# Shaping a nanobody against a Nostoc cupin

The surface this nanobody covers at the outset includes a short, acidic helix with an exposed leucine, along with nearby loops and the end of the chain, where more aspartates lie. It belongs to a cupin domain-containing protein from an unclassified Nostoc. All structures and outcomes here are computed, so they are plausible predictions that no experiment has checked.

Target sequence: MKKHYCYAIQVNQTPSEEELKDLDIFNYPIWTKEVSDIAQVYDADKLCYFLEGEVLVNPIWGEPVHIKKGDLVTFHAGVSSTWQVKSDVKIHYCYPD

Starting nanobody: QVQLQESGGGLVQPGGSLRLSCAASGRTFSLHSMGWFRQAPGKGREFVASISRKGDTTDYTDSVKGRFTISRDNAKNTMYLQMNNLKPEDTATYYCARPTLGARTKTEANYKHWGQGTQVTVSS

Modelled complex:
């Protein structure tokens, strides 16, 4: 068995309208957060579509990730990060498992 | 909308093996759990097996446990069902299907996208 390092945060910056419709993403719950600095840890994979806002995500392992309006992002289970919320965010999210 | 296409069905003798494939279109395959269902003539469609989007969690109906193995290759947008030690009661049309994100995978009603089916016949 080979040990793999999973990418903790996967960003799709150009999801097509077809992909978003296929995922039915706009029917999932909305989470919002105003400008702030927050810690985030996920115990399950989380799929997020950013309707509004800008965030700099600083994972404990790996390079900082810049996320903006229109990005479709997967946060993998176990990722630990800080978020610098630069402008108020509005996110559709689901737990795809 | 996603298109699902099964292949690999056929006629096999009892005790034989077949491998079914399900090819999925589009770029969202790796984000979805997947399942296999089957329908014998005159019967309802029944759950066979399911696999999580990463492939690390699987589930099987009791009658196929130990004989069937579900797997997936996300780089190829393909799910598989390896069927060993086939029995006449496994004769059915086999369907691959994709459920709503996060939905329970044993529940047929959670599946909105279906392939057209591939016939598996196990002659006694």

Numbering is sequential along each chain and follows no antibody scheme. In the starting model, the binder's CDR1 lies against the target's helix at E19, D22 and L23. From CDR2, R53 forms salt bridges with the target's D45 and D97, and K54 with D45. From CDR3, R98 pairs with the target's D22, while L101 rests on its Y28, C94 and P96. Every substitution is in the binder, and each trial is built on and compared with the best design so far.

## Trial 1: T to L at position 28, S to Y at position 30, K to R at position 112

These substitutions bring a large predicted gain. In CDR1, L28 gives up the threonine's hydrogen bond to the target's D22, but keeps E19 and L23 and reaches N12 and L72. Y30 spans a gap that serine left open, lying against the target's Q10 and hydrogen bonding to N12 and T74. In CDR3, R112 binds the target's D22 backbone and pairs with D24, where lysine made no lasting contact.

The longer CDR1 side chains appear to extend the interface from the helix onto the strands, though the credit cannot be divided here. All three substitutions carry forward.

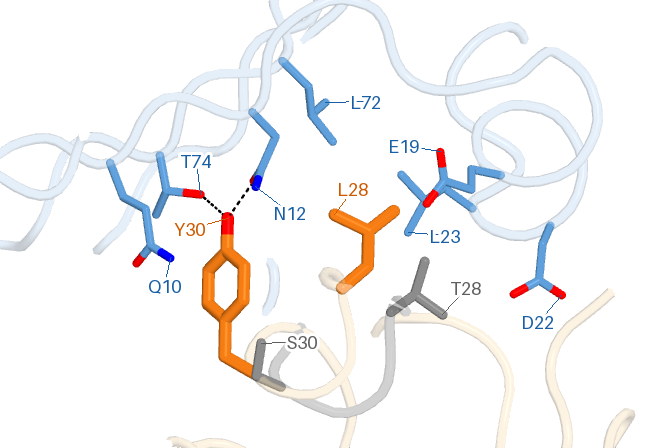
T to L at position 28 and S to Y at position 30, with old side chains gray, new ones orange, and target residues including N12, L23, L72 and T74 blue. Here and below, any dashes link polar atoms that lie close in one sampled model; the text counts only contacts that most of the models share.

## Trial 2: Y to S at position 30, R to H at position 53, R to K at position 112

The modelled interaction gets much weaker. S30 manages only a hydrogen bond to the target's Q10, and K112 loses the arginine's contacts. H53 still hydrogen bonds to the target's D45 and D97, but histidine is usually neutral and both salt bridges disappear. Any of these losses could contribute, and the variant is dropped.

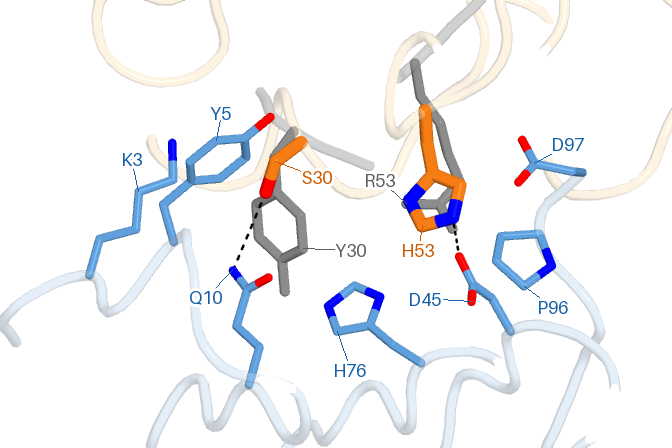
R to H at position 53 and Y to S at position 30, with the target's Q10, D45, P96 and D97.

## Trial 3: R to F at position 53, R to Y at position 98

The calculation strongly disfavors this pair and finds no reliable placement for the binder. The two arginines had formed salt bridges with the target's D45, D97 and D22. Neutral rings cannot balance those charges, a likely reason for the loss.

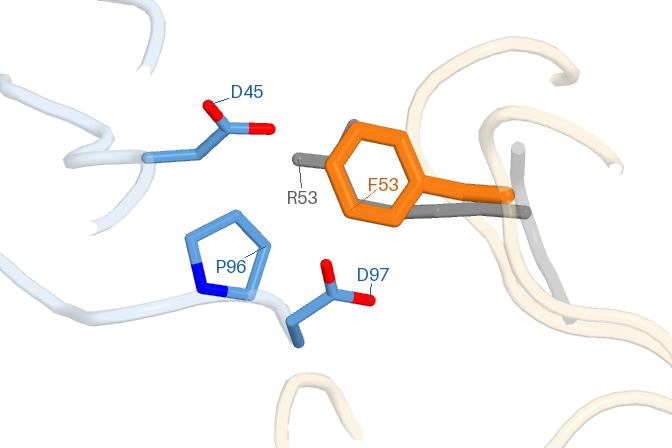
R to F at position 53, beside the target's D45, P96 and D97.

## Trial 4: Y to Q at position 30, R to N at position 98

The result is a large predicted loss. Q30 only grazes the target's Q10 and N12, suggesting that a flexible polar side chain is a poor stand-in for tyrosine. The shorter, uncharged N98 forfeits the salt bridge to the target's D22, and the binder's H113 also lets go of that aspartate.

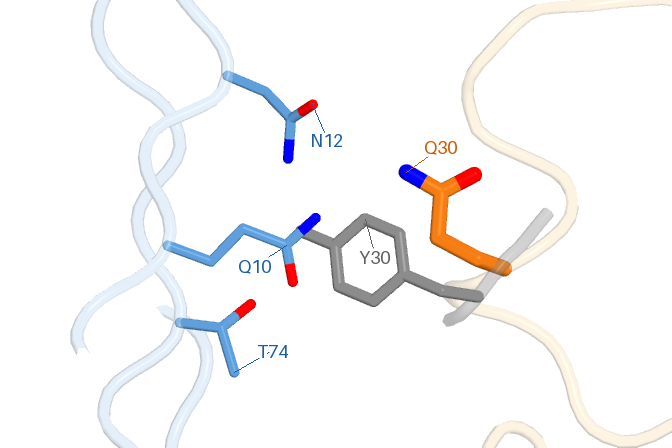
Y to Q at position 30, with the target's Q10, N12 and T74.

## Trial 5: R to Y at position 27, R to Q at position 53, T to Q at position 100

This combination is heavily disfavored by the calculation, and its binding geometry is uncertain. R27 had paired with the target's E19 and hydrogen bonded to the backbone of Q13 and T14, while R53 held D45 and D97. T100 had only brushed the target's D24, so removing two positive charges is the more plausible cause.

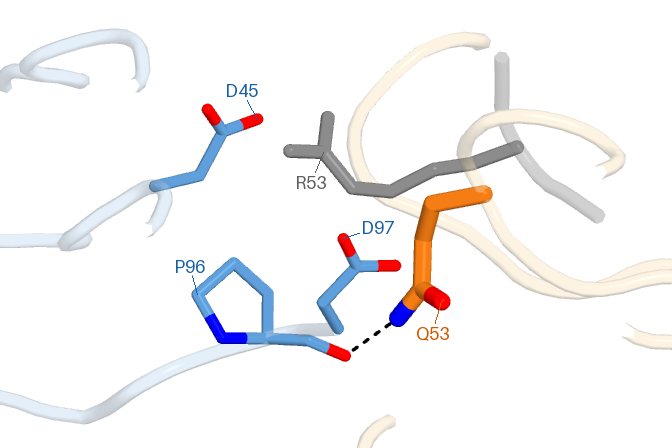
R to Q at position 53, near the target's D45, P96 and D97.

## Trial 6: L to I at position 28

This single substitution gives a predicted loss. Leucine touches the target's N12, E19, L23 and L72, whereas isoleucine keeps only L23. The two are equal in size and similarly hydrophobic, which points to shape: isoleucine branches next to the backbone, while leucine carries its bulk farther out. L28 stays.

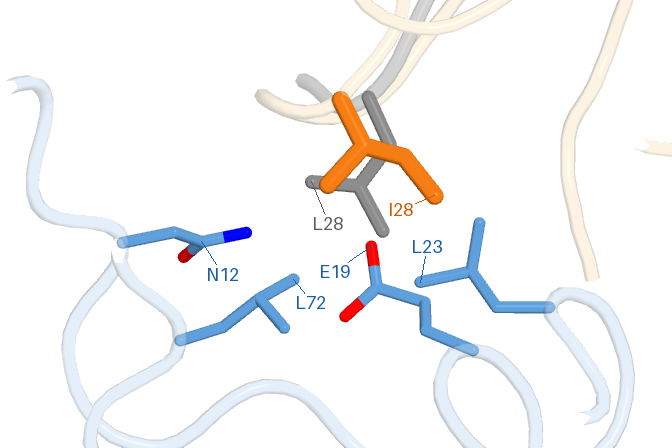
L to I at position 28, among the target's N12, E19, L23 and L72.

## Trial 7: Y to H at position 30, K to H at position 54, R to H at position 98

The three histidines make the modelled interaction far weaker, leaving no trustworthy arrangement to inspect. Histidine lacks the reach of the binder's Y30 toward the target's N12 and T74. It is also unlikely to sustain the salt bridges that K54 and R98 made with the target's D45 and D22.

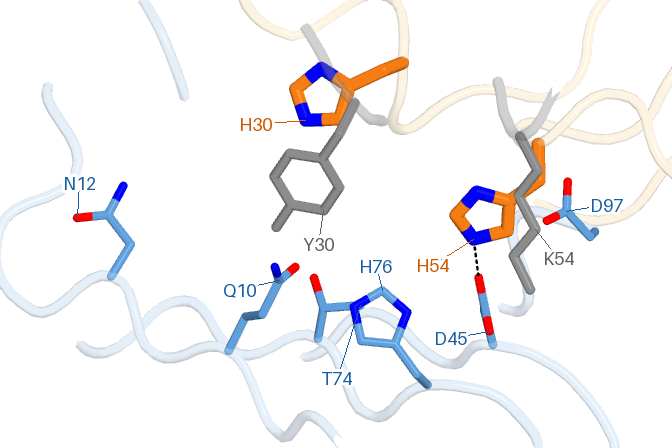
Y to H at position 30 and K to H at position 54, with the target's Q10, N12, D45 and T74.

## Trial 8: Y to F at position 30, H to D at position 32, T to K at position 100

A large predicted loss follows. Without the hydroxyl, F30 cannot hydrogen bond to the target's N12 and T74, and it scarcely meets N12 at all. The binder's D32 and K100 make no steady contacts, where their predecessors brushed the target's L23 and D24. Placing an aspartate near the acidic helix may add repulsion, so the missing hydroxyl cannot take all the blame.

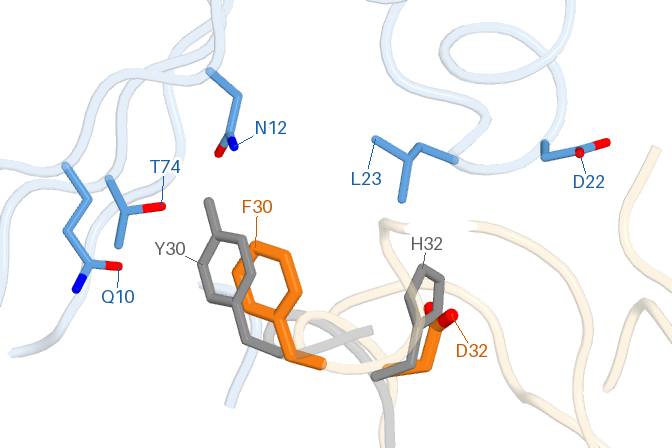
Y to F at position 30 and H to D at position 32, with the target's N12, D22, L23 and T74.

## Trial 9: L to T at position 28, Y to S at position 30

Restoring these two starting residues is strongly disfavored by the calculation, and the binder has no well-defined position. The small side chains presumably cannot reach the target's N12, L72 and T74 as leucine and tyrosine did. R112 is still present, so it is evidently not enough to preserve the predicted gain of trial 1.

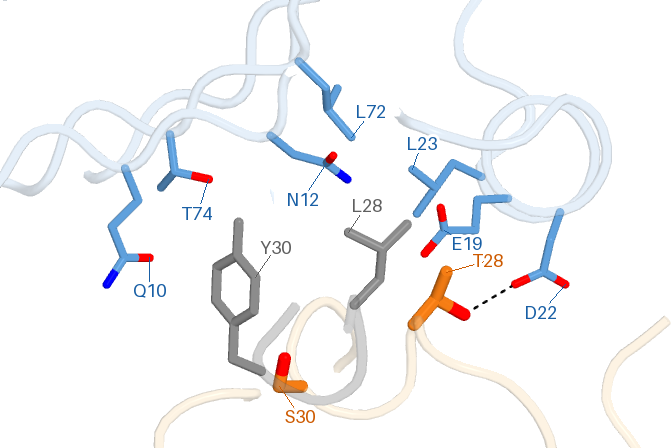
L to T at position 28 and Y to S at position 30, with the target's Q10, N12, L23, L72 and T74.

## Trial 10: P to G at position 99, L to F at position 101

The modelled interaction gets stronger. In the best design so far, the binder's L101 has come to rest on the target's L23 alone. F101 keeps that contact and adds the target's Y28, C94 and P96, a largely nonpolar patch that suits a broad ring.

Neither proline nor glycine at position 99 makes steady contact, although glycine may let CDR3 bend to seat the ring. The two effects cannot be separated, and both substitutions carry forward.

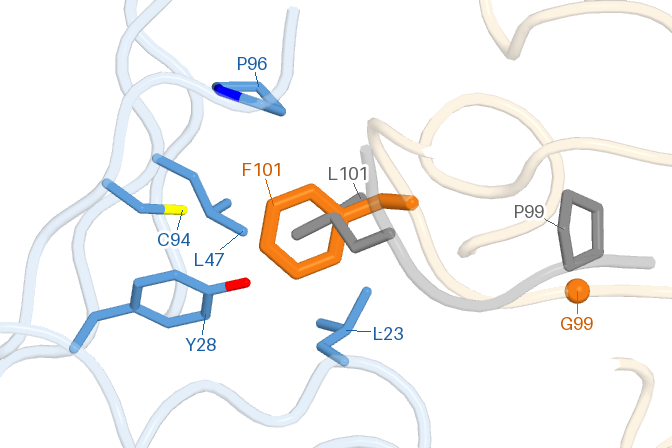
L to F at position 101 and P to G at position 99, with the target's L23, Y28, L47, C94 and P96.

## Trial 11: Y to N at position 30, R to P at position 104

The calculation rates this pair as a large loss and cannot place the binder with confidence. Asparagine is probably too short to reproduce the tyrosine's contacts with the target's Q10, N12 and T74. The binder's R104 had no lasting contact, but a proline there could distort CDR3.

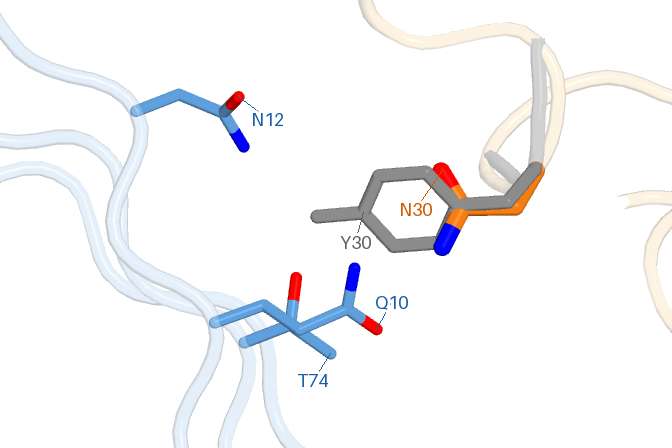
Y to N at position 30, overlaid on the earlier design's pose beside the target's Q10, N12 and T74.

## Trial 12: H to F at position 32

This substitution is favored by the calculation. Both rings lie against the target's D22 and L23, so the partners alone do not explain the gain. The less polar phenylalanine may be a better cover for the leucine. Nearby, the binder's L28 regains contact with the target's L23, and Y30 reaches H76. The predicted gain comes even though the binder's R112 and H113 lose polar contacts, and F32 carries forward.

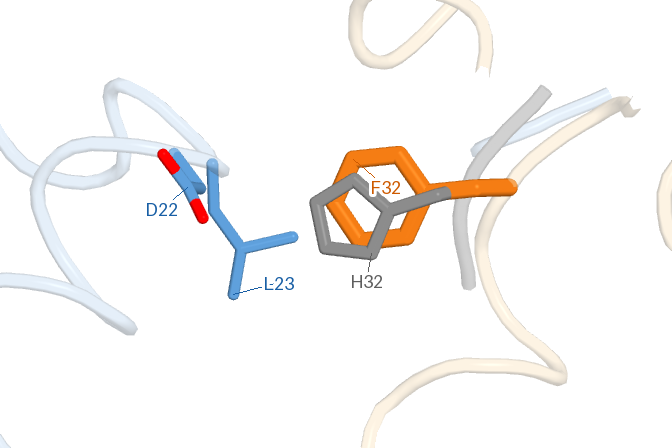
H to F at position 32, against the target's D22 and L23.

## Trial 13: L to F at position 28, Y to S at position 30, F to Y at position 101

Together these make the modelled interaction much weaker. The binder's F28 trades the target's L23 for P15, and S30 retains only a glancing contact with Q10. The binder's Y101 keeps the target's L23, L47, C94 and P96 but loses its Y28. With so much lost at position 30, the trial says little about either new ring by itself.

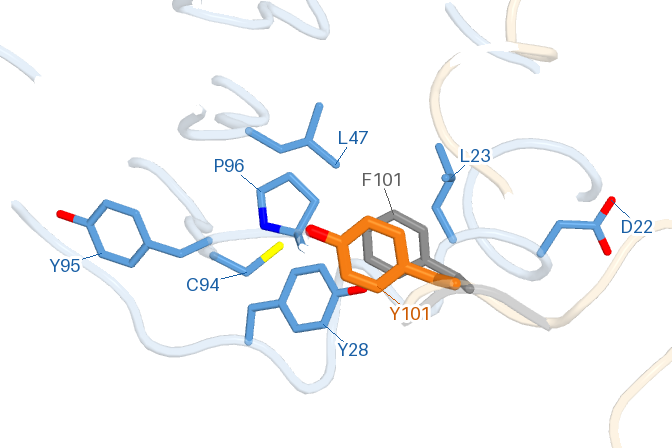
F to Y at position 101, with the target's L23, Y28, L47, C94 and P96.

## Trial 14: Y to G at position 30, R to I at position 53, R to Q at position 112

The predicted loss is large, and no dependable binding mode emerges. Glycine removes the side chain that lay across the target's Q10, T74 and H76, and isoleucine offers no charge to D45 and D97. The binder's R112 has no steady contact by this stage, so its replacement probably matters least.

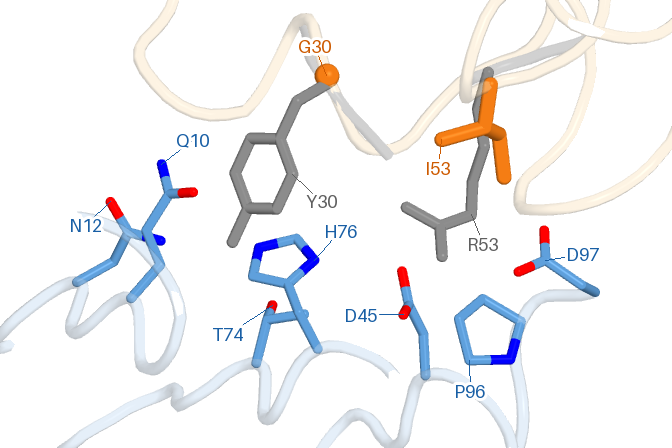
Y to G at position 30 and R to I at position 53, laid onto the earlier design's pose with the target's Q10, D45, T74 and D97.

## Trial 15: L to V at position 28, Y to N at position 30, F to I at position 101

The calculation strongly disfavors these smaller side chains. V28 touches only the target's E19, and N30 makes just a hydrogen bond to Q10. I101 holds the target's L23 and P96 but gives up Y28, L47 and C94. A new salt bridge from the binder's K54 to the target's D97 apparently cannot offset so much lost packing.

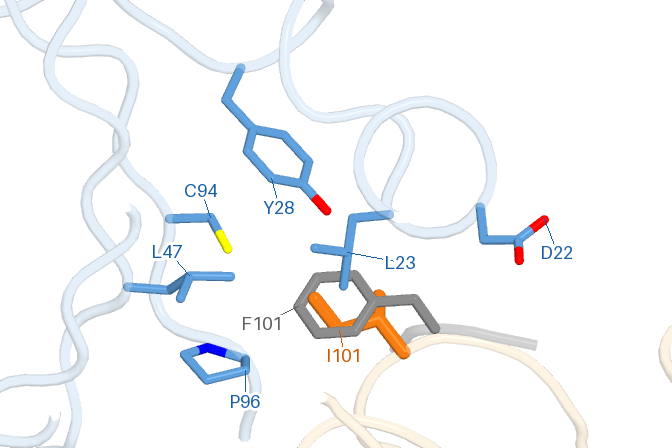
F to I at position 101, among the target's L23, Y28, L47, C94 and P96.

## Trial 16: Y to I at position 30

This substitution alone produces a large predicted loss. Isoleucine skims the target's Q10, losing the packing on T74 and H76 and the hydrogen bonds to N12 and T74. Here the tyrosine's contribution is isolated, and hydrophobic bulk seems insufficient for this polar surface.

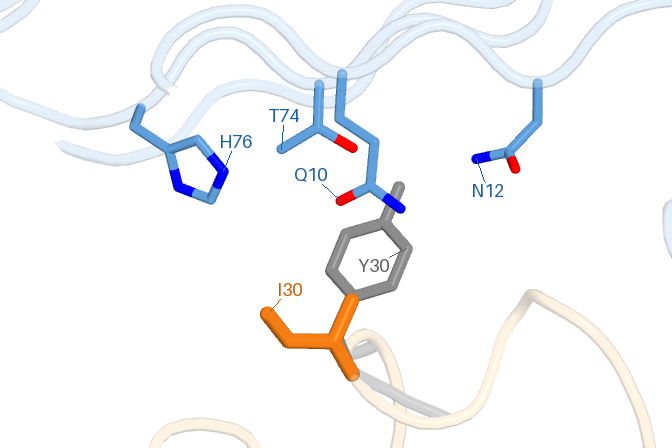
Y to I at position 30, facing the target's Q10, N12, T74 and H76.

## Trial 17: Y to V at position 30

The modelled interaction gets weaker. Valine is short, has no hydroxyl and keeps none of the tyrosine's contacts. The drop is milder than with isoleucine, which the contacts at this position do not explain. Renewed hydrogen bonds from the binder's R112 and H113 to the target's K21 backbone and D22 may cushion it.

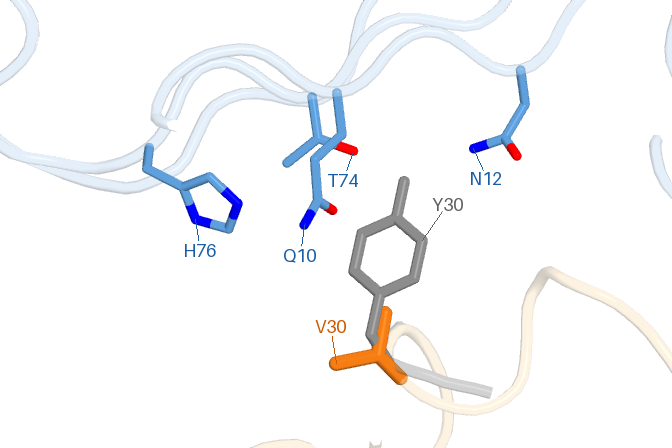
Y to V at position 30, with the target's Q10, N12, T74 and H76.

## Trial 18: Y to W at position 30, R to L at position 112

This pair is a large predicted loss. Tryptophan covers the target's Q10, T74 and H76 as tyrosine does, but misses both hydrogen bonds. Its bulk may also displace CDR1, since the binder's L28 and L31 lose the target's L23 and L47, respectively. L112 only brushes the target's D22, though its share in the loss is unknown.

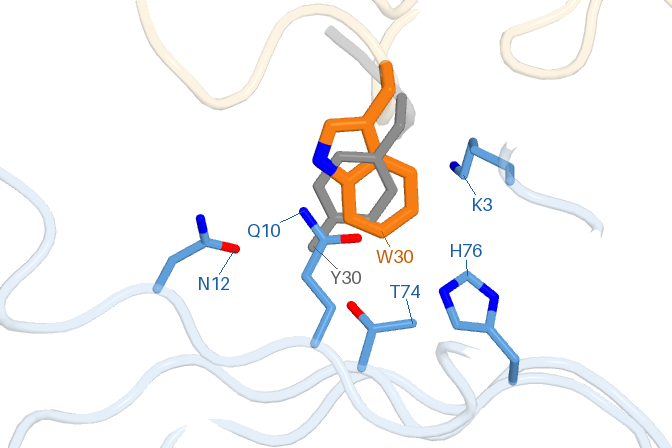
Y to W at position 30, beside the target's Q10, N12, T74 and H76.

## The resulting design

The best design overall comes from trial 12 and carries L28, Y30, F32, G99, F101 and R112. Its modelled interaction is much stronger than that of the starting nanobody, and its interface is predicted with confidence.

Final nanobody: QVQLQESGGGLVQPGGSLRLSCAASGRLFYLFSMGWFRQAPGKGREFVASISRKGDTTDYTDSVKGRFTISRDNAKNTMYLQMNNLKPEDTATYYCARGTFGARTKTEANYRHWGQGTQVTVSS

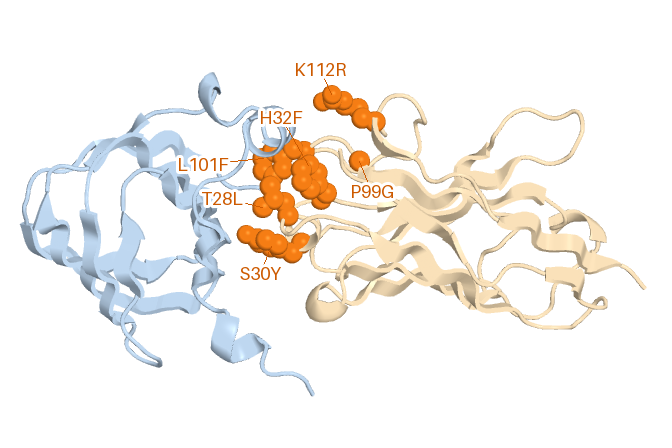
The whole final complex, with the target pale blue, the binder pale orange and the side chains that differ from the start as orange spheres.

## What this target wants from a binder

The predictions favor a nonpolar cluster around the target's L23, supplied by the binder's L28, L31, F32 and F101. Leucine at position 28 also reaches the target's L72, and phenylalanine at position 101 spreads over its Y28, L47, C94 and P96. At position 30 they favor tyrosine, whose ring and hydroxyl together suit the target's Q10, N12, T74 and H76.

Around this cluster, the calculation favors keeping positive charges: the binder's R27 for the target's E19, R53 for D45 and D97, K54 for D45, and R98 for D22. These were only replaced in combinations, so their individual worth is less certain. The binder's G99 and R112 make no steady contact in the final model, and neither has a benefit shown on its own.

The predictions argue against short or β-branched side chains at position 28, any of the tested replacements for tyrosine at position 30, and stripping positive charge from the residues that face the target's acidic groups.